# Mutating a nanobody against YdaS

The target is the DNA-binding transcriptional regulator YdaS, of the Cro superfamily, from Pseudomonadota.

Target sequence: MRLKEYLDTLPRGERKRLAQKLGVSLSYLCQMASGVAHISPLRSVQIEKATSGVVPRQHTRADWRELWPELSELDSGTPVTQVKEEP

Starting nanobody, numbered sequentially along the chain: QVQLQESGGGVVGPGGSLRLACAFSGRTSSIYAMAWFRQTPGEERDFVAAINRRDGSTSYGDFVEGRFTITRDNAKNTVNLQMNFLKPEDTADYYCAAFAFDRGGGGTTYWGQGTQVTVSS

The predicted pose of the binder on its target:
């Protein structure tokens, strides 16, 4: 899910709590979600953790392949939890 | 294509419990997270709970207040929501969601059909 879509699913007041968890203002969180504010590599990871993977870092930055080349294998549809040798 | 089938909805009294289940099938290998959402008529879908498929980390909406537990079984391709101490405010359609990577590095969200939970006094 993209950050904007995720925020649109949060009940009132919970967007502010997510902003507090990330150490940003609610205004800044909304700017990141709309694409107005840049999302740093550190914040991309923090957003992924705070959302339990619902907003993965791949959906917060276009350059994620350059920053995290190891994640390109997940785009092939082979997640770690479903290994090919899984009996 | 990922198909989701929800079950376990129903009618309970206040303080009651329900266990929702969601089975997902089809091309499930690209799924990176699963979640539950809820919706009341005329409202947007509200986030309830999510679980990371890789590390099993969980997140909950604040309104859950420790009453719900999301769990998964990656081998069986299921995600469950144990709901305890239900309140009338929990009355909604509950939707299972699966989040998958597409081939371009973007994502697709698959939704179940919804299962009604009604908490009546």
């Amino acid at each position: 899910m993209r950050l904007k879509e995720y925020l649109d699913t949060l009940p009132r007041g919970e967007r502010k709590r997510l902003a507090q968890k990330l150490g940003v203002s609610l205004s800044y969180l909304c700017q990141m979600a709309s694409g107005v504010a840049h999302i740093s590599p550190l914040r991309s990871v923090q957003i992924e953790k705070a959302t339990s993977g619902v907003v993965p870092r791949q959906h917060t930055r276009a350059d994620w392949r350059e920053l995290w080349p190891e994640l390109s294998e997940l785009d092939s549809g082979t997640p770690v939890t479903q290994v090919k040798e899984e009996p | 294509q990922v198909q989701l089938q929800e079950s376990g909805g129903g009618v309970v009294g206040p303080g009651g419990s329900l266990r929702l289940a969601c089975a997902f099938s089809g091309r499930t290998s690209s799924i990176y997270a699963m979640a539950w959402f809820r919706q009341t008529p005329g409202e947007e879908r509200d986030f309830v709970a999510a679980i990371n498929r890789r590390d099993g980390s969980t997140s909950y909406g604040d309104f859950v207040e420790g009453r719900f537990t999301i769990t998964r079984d990656n081998a069986k391709n299921t995600v469950n929501l144990q709901m305890n101490f239900l309140k009338p405010e929990d009355t909604a359609d509950y939707y299972c969601a699966a989040f998958a990577f597409d081939r371009g590095g973007g994502g697709t969200t698959y939704w179940g059909q919804g299962t009604q939970v009604t908490v009546s006094s």

All structures and effects here are computed rather than measured, with each outcome drawn from a comparison of scores for predicted interfaces.

## Round 1: F99I

In the nanobody's CDR3, Phe99 rests against target Met1 and Val54. With isoleucine there, the design is superior by the score and becomes the template.

The pose shifts, and Ile99 lies against target Val54 and Pro56, while binder Tyr32 trades its hydrogen bond to target Met1 for one to Glu48. A smaller, branched side chain may fit this nonpolar patch more closely.

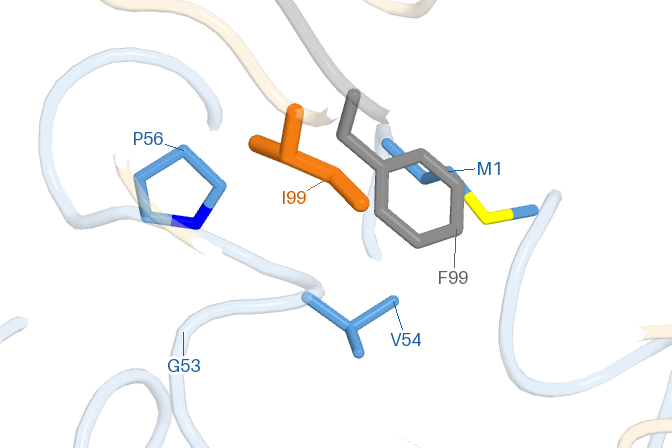
F99I beside target Met1, Gly53, Val54 and Pro56, with the old side chain gray, the new one orange and target residues blue. Here and below, any dashes link polar atoms that lie close in one sampled model; the discussion ignores those that don't recur across predictions.

## Round 2: A33Q, R54S, R103V

Binder Ala33 (CDR1) sits against target Gly53, Arg54 (CDR2) grazes target Gln82, and the backbone of Arg103 (CDR3) hydrogen-bonds to target Arg65. The triple mutant scores as far inferior to the template.

No reliable pose emerges. Glutamine might crowd the space alanine occupied, but the three effects cannot be separated.

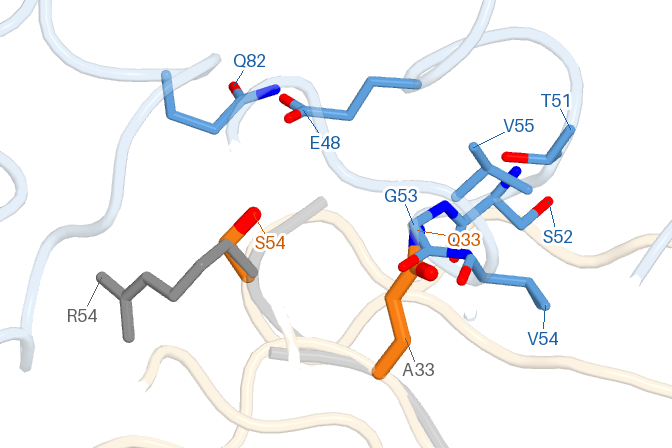
A33Q and R54S laid onto the template's pose, near target Glu48, Gly53, Val54 and Gln82.

## Round 3: Y32F

Tyr32 in CDR1 hydrogen-bonds to target Glu48 and lies against that residue, Gly53 and Pro56. Removing its hydroxyl leaves the score about level, and the template stays.

Phe32 gives up target Glu48 but keeps Gly53 and Pro56, suggesting that the ring matters more than the hydroxyl in this pose.

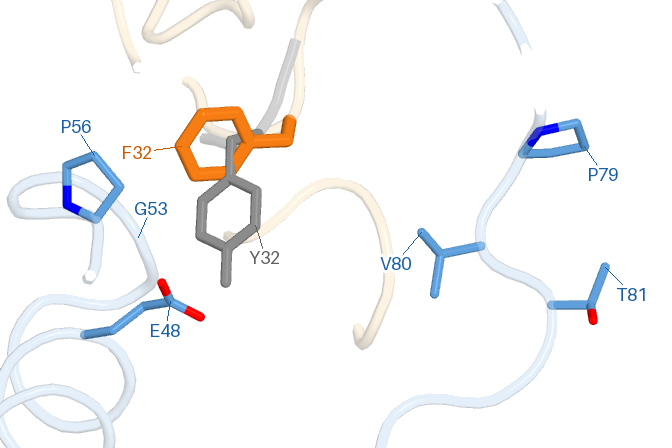
Y32F with target Glu48, Gly53 and Pro56.

## Round 4: N52S

Binder Asn52, in CDR2, nestles against target Ser52, and their backbones share a hydrogen bond. The serine variant is superior by the score and takes over as the template.

Binder Ser52 keeps the packing without that bond. The pose moves, and binder Arg27 gains a salt bridge to target Asp75. The shorter side chain may allow a better overall seating.

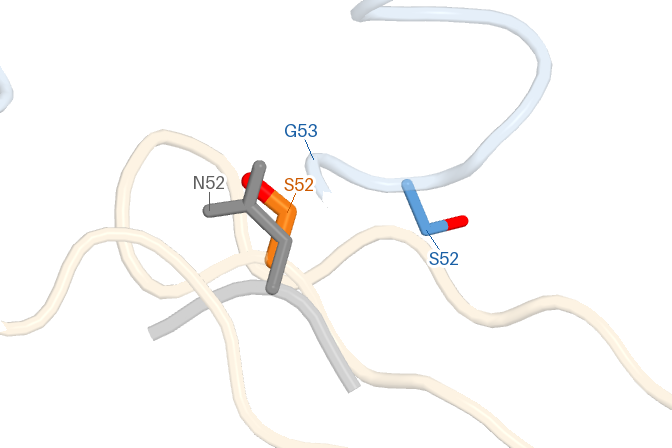
N52S next to target Ser52 and Gly53.

## Round 5: D102K

Asp102 in CDR3 only brushes target Asp75. Reversing its charge gives a far inferior score.

Lys102 forms no salt bridge, merely skimming target Asp75 and Arg65. Binder Gly104 loses its backbone hydrogen bond to target Arg65, and binder Trp111 leaves target Met1. A positive charge near that arginine may unsettle the loop.

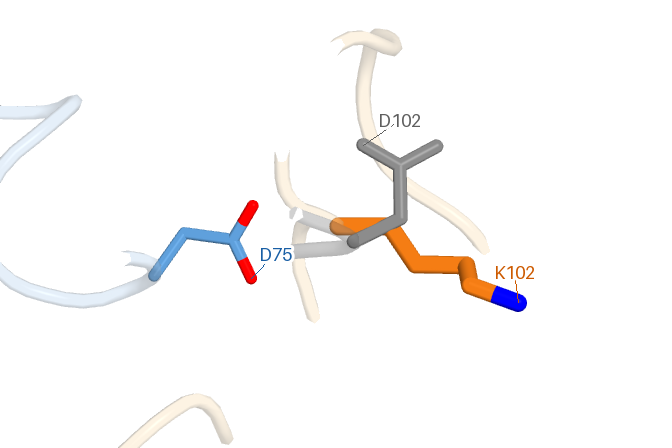
D102K near target Asp75.

## Round 6: T28N

Thr28 in CDR1 has no lasting contact with the target. By the score, asparagine is inferior here.

Asn28 finds no partner either. Some packing appears elsewhere, but the bridge from binder Arg27 to target Asp75 disappears, so the cost may be indirect, through loop shape.

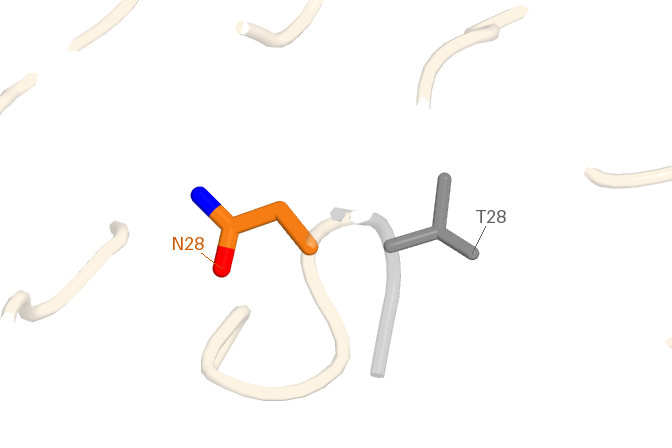
T28N, with no target residue close enough to draw.

## Round 7: G106D

Gly106 in CDR3 makes glancing contact with target Trp64. The aspartate variant scores as inferior to the template.

Asp106 approaches target Arg65 without forming a salt bridge. Binder Phe101 gains packing, but binder Arg27 and Trp111 lose target Asp75 and Met1, respectively. In this pose, the charge seems to earn too little to offset those losses.

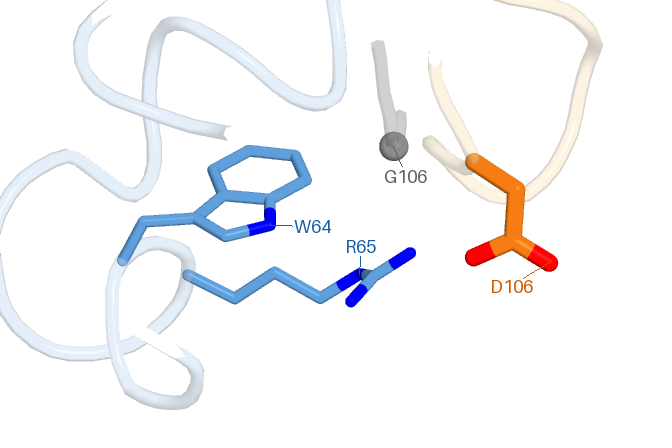
G106D beside target Trp64 and Arg65.

## Round 8: G104E

The backbone of Gly104, in CDR3, hydrogen-bonds to target Arg65. Glutamate proves inferior by the score.

Glu104 loses the bond and hardly meets the arginine, despite their opposite charges. Glycine's flexibility may be what lets the backbone reach it.

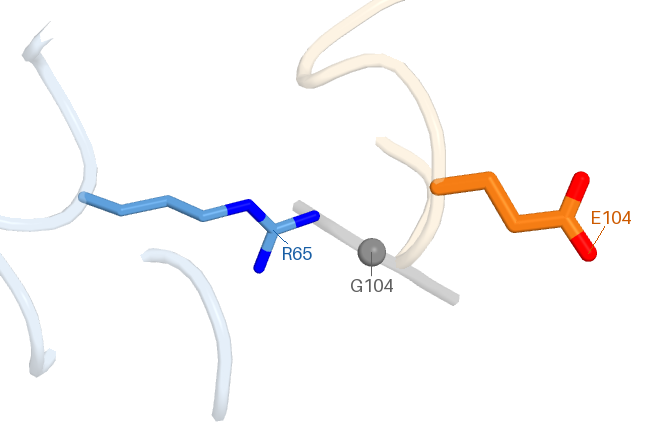
G104E near target Arg65.

## Round 9: R53L

Arg53 in CDR2 lightly touches target Val80. The score marks the leucine variant as inferior.

Leu53 makes no stable contact, while binder Phe101 and Trp111 come away from target Leu74 and Met1. The shorter side chain apparently finds nothing to rest on in this pose.

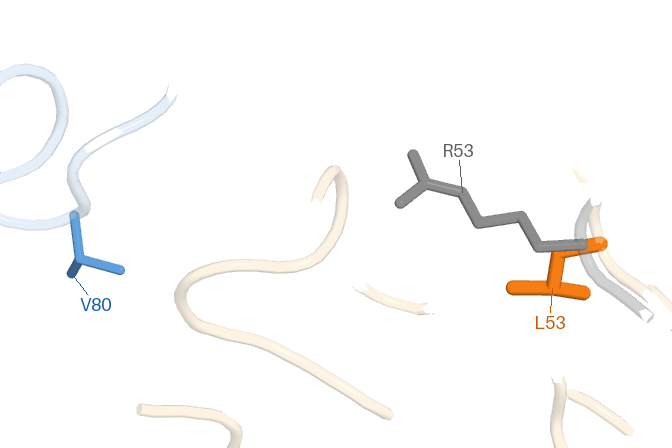
R53L near target Val80.

## Round 10: R54Q

Binder Arg54 lies against target Val83 and hydrogen-bonds to its backbone, though it also sits near the positive target Arg57. Substituting glutamine makes the design inferior by the score.

Gln54 has no persistent partner, and binder Thr109 and Trp111 both lose target Met1. Arginine's reach appears to be worth more than relief from the neighboring like charge.

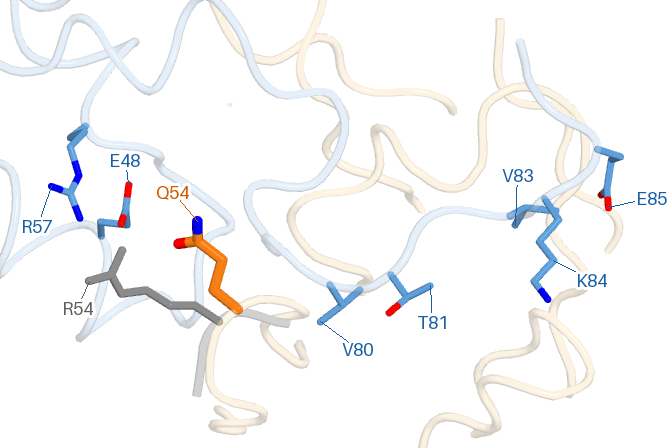
R54Q among target Glu48, Arg57, Val80 and Val83.

## Round 11: S30N

Ser30 in CDR1 sits at the edge of contact with target Asp75. The mutant's score is inferior, so the round 4 template stands.

Asn30 comes no closer, and distant contacts with target Leu74 and Met1 are lost. The local contacts do not explain this result.

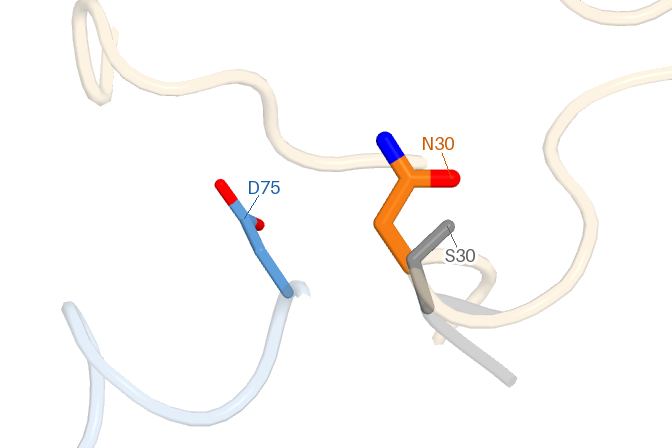
S30N near target Asp75.

## Round 12: T28N, R53L, G106D

In the template, binder Thr28 has no regular partner, Arg53 grazes target Val80, and Gly106 brushes target Trp64. Together, the three mutations are superior by the score, and all enter the new template.

The pose shifts. Binder Asn28 and Ser29 form backbone-to-backbone hydrogen bonds with target Val80, in a strand, and binder Ser30 engages target Leu74. Binder Leu53 lies against target Thr78 and hydrogen-bonds to it through its own backbone. Binder Asp106 now makes a salt bridge with target Arg65, while the Arg27 bridge to target Asp75 is lost.

Each mutation was inferior alone on the same template, so none earns the credit individually. They probably support a different pose together.

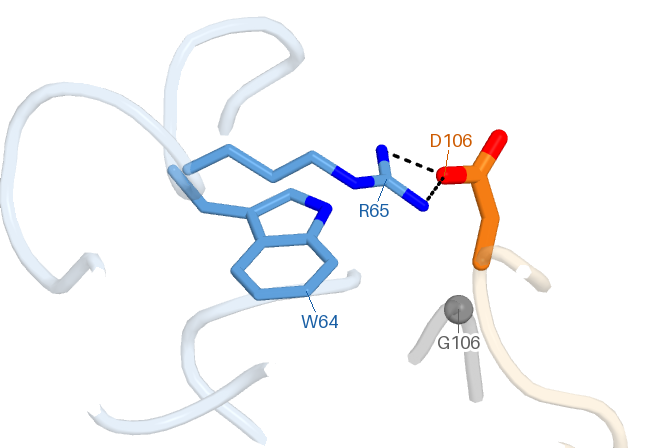
G106D, one of the three mutations, beside target Trp64 and Arg65.

## Round 13: S29P

Ser29 in CDR1 pairs its backbone with that of target Val80. Proline yields an inferior score.

Pro29 has no steady contact, and binder Ile31 loses both its backbone bond to target Thr78 and its packing against Val80. Proline's constrained ring and missing amide hydrogen plausibly hinder strand pairing.

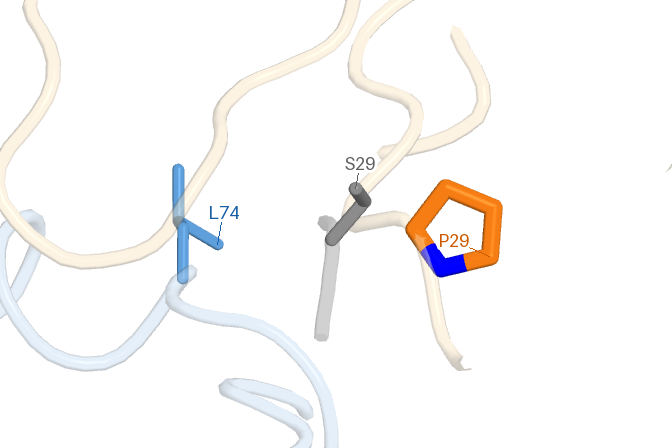
S29P near target Leu74.

## Round 14: A50L, S52A, G105Y

In CDR2, Ala50 skims target Thr51, Ser52 and Val54, while binder Ser52 packs and pairs backbones with target Ser52. In CDR3, the Gly105 backbone hydrogen-bonds to target Arg65. This combination is far inferior by the score.

The model cannot place the nanobody with confidence. Two small residues become bulky ones, so crowding is possible, but no single mutation can be blamed.

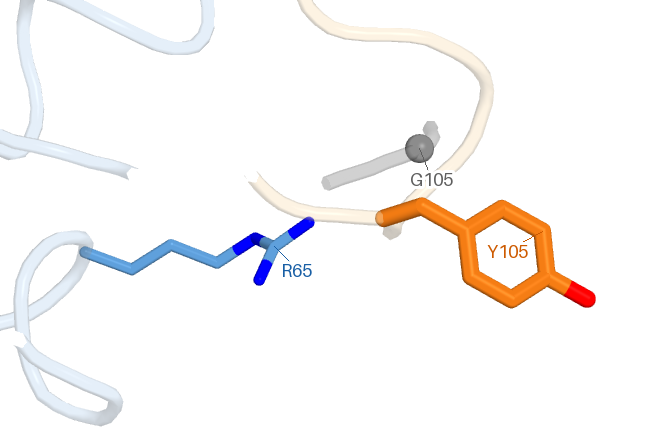
G105Y laid onto the template's pose, near target Arg65.

## Round 15: S29D

Binder Ser29, with its backbone bond to target Val80, now becomes aspartate. The score puts this variant down as far inferior.

Asp29 loses that bond, binder Ile31 releases target Thr78 and Val80, and binder Ser30 stops packing against target Leu74. Aspartate retains an amide hydrogen yet fares worse than proline, so a missing donor cannot be the whole explanation. The pairing may need a small, uncharged, adaptable residue.

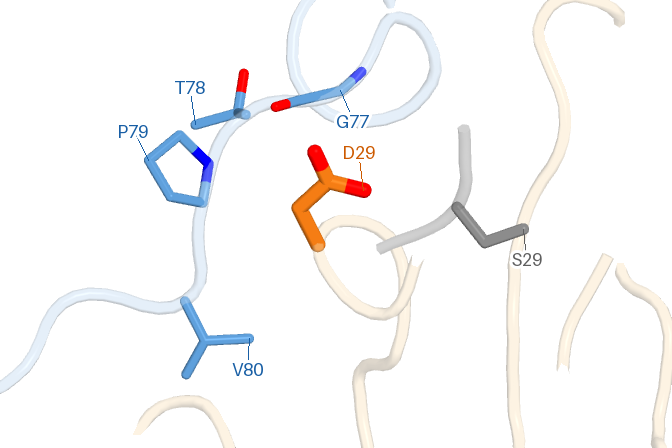
S29D, with the old binder laid onto the new pose, along target Gly77, Thr78, Pro79 and Val80.

## Round 16: Y32N

Binder Tyr32 now hydrogen-bonds to target Gln58 and Ser76 and rests against both, as well as Gly77. Asparagine is inferior by the score.

Asn32 bonds only to the backbone of target Gly53, and binder Ser29 and Ser30 lose target Val80 and Leu74. Since phenylalanine was tolerated in an earlier pose, the aromatic ring is probably what is missed.

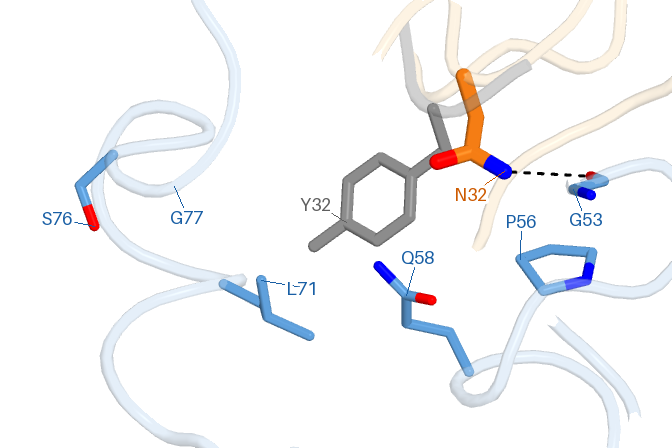
Y32N among target Gly53, Pro56, Gln58, Ser76 and Gly77.

## Round 17: N28L

Asn28 in CDR1 shares a backbone hydrogen bond with target Val80. The leucine variant comes out inferior by the score.

The pose changes, Leu28 finds no partner, and binder Ser29 and Ile31 lose their bonds to the target strand. Asparagine may favor the loop shape needed for pairing, though round 6 shows it is insufficient alone.

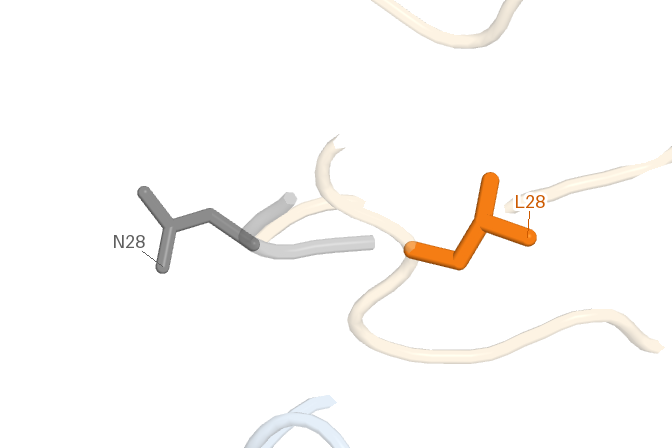
N28L, with the old binder laid onto the new pose and no target residue close enough to draw.

## The best design and what YdaS favors

The round 12 template is the best overall, carrying T28N, N52S, R53L, F99I and G106D. It is far superior to the start by the score, and its interface is predicted with confidence.

Final sequence: QVQLQESGGGVVGPGGSLRLACAFSGRNSSIYAMAWFRQTPGEERDFVAAISLRDGSTSYGDFVEGRFTITRDNAKNTVNLQMNFLKPEDTADYYCAAIAFDRGGDGTTYWGQGTQVTVSS

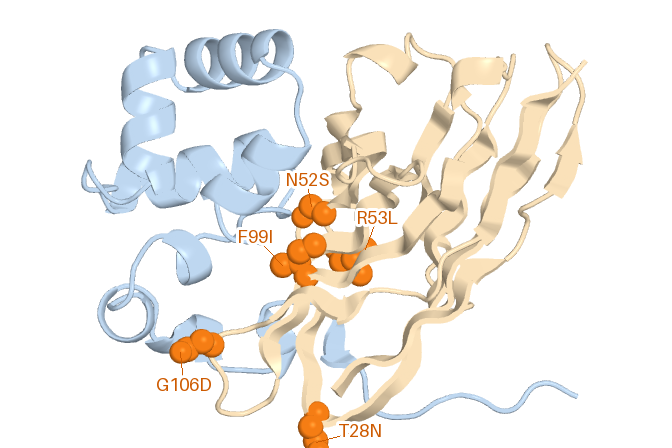
The final complex, with the target pale blue, the binder pale orange and side chains that differ from the start as orange spheres.

The predictions favor a CDR1 that pairs its backbone with target Thr78, Val80 and Gln82, with asparagine at binder position 28, serine at 29 and an aromatic ring at 32. In CDR2, they favor a small serine at 52 against target Ser52 and a long arginine at 54, which ends up in a salt bridge with target Glu48. In CDR3, branched, nonpolar Ile99 suits target Val54 and Pro56. Binder Leu53 against target Thr78 and Asp106 opposite target Arg65 are favored only in the combination that includes Asn28.

Binder Phe37, Phe47 and Phe101 add aromatic packing around target Met1, Tyr6, Thr9 and Pro56, and binder Asp62 pairs with target Arg17, although these four positions were never varied.

The predictions disfavor proline or aspartate at binder position 29, leucine at 28, asparagine at 30 or 32, glutamine at 54, lysine at 102 and glutamate at 104. An opposite charge nearby is not enough by itself: it appears to help only when the pose brings the partners together.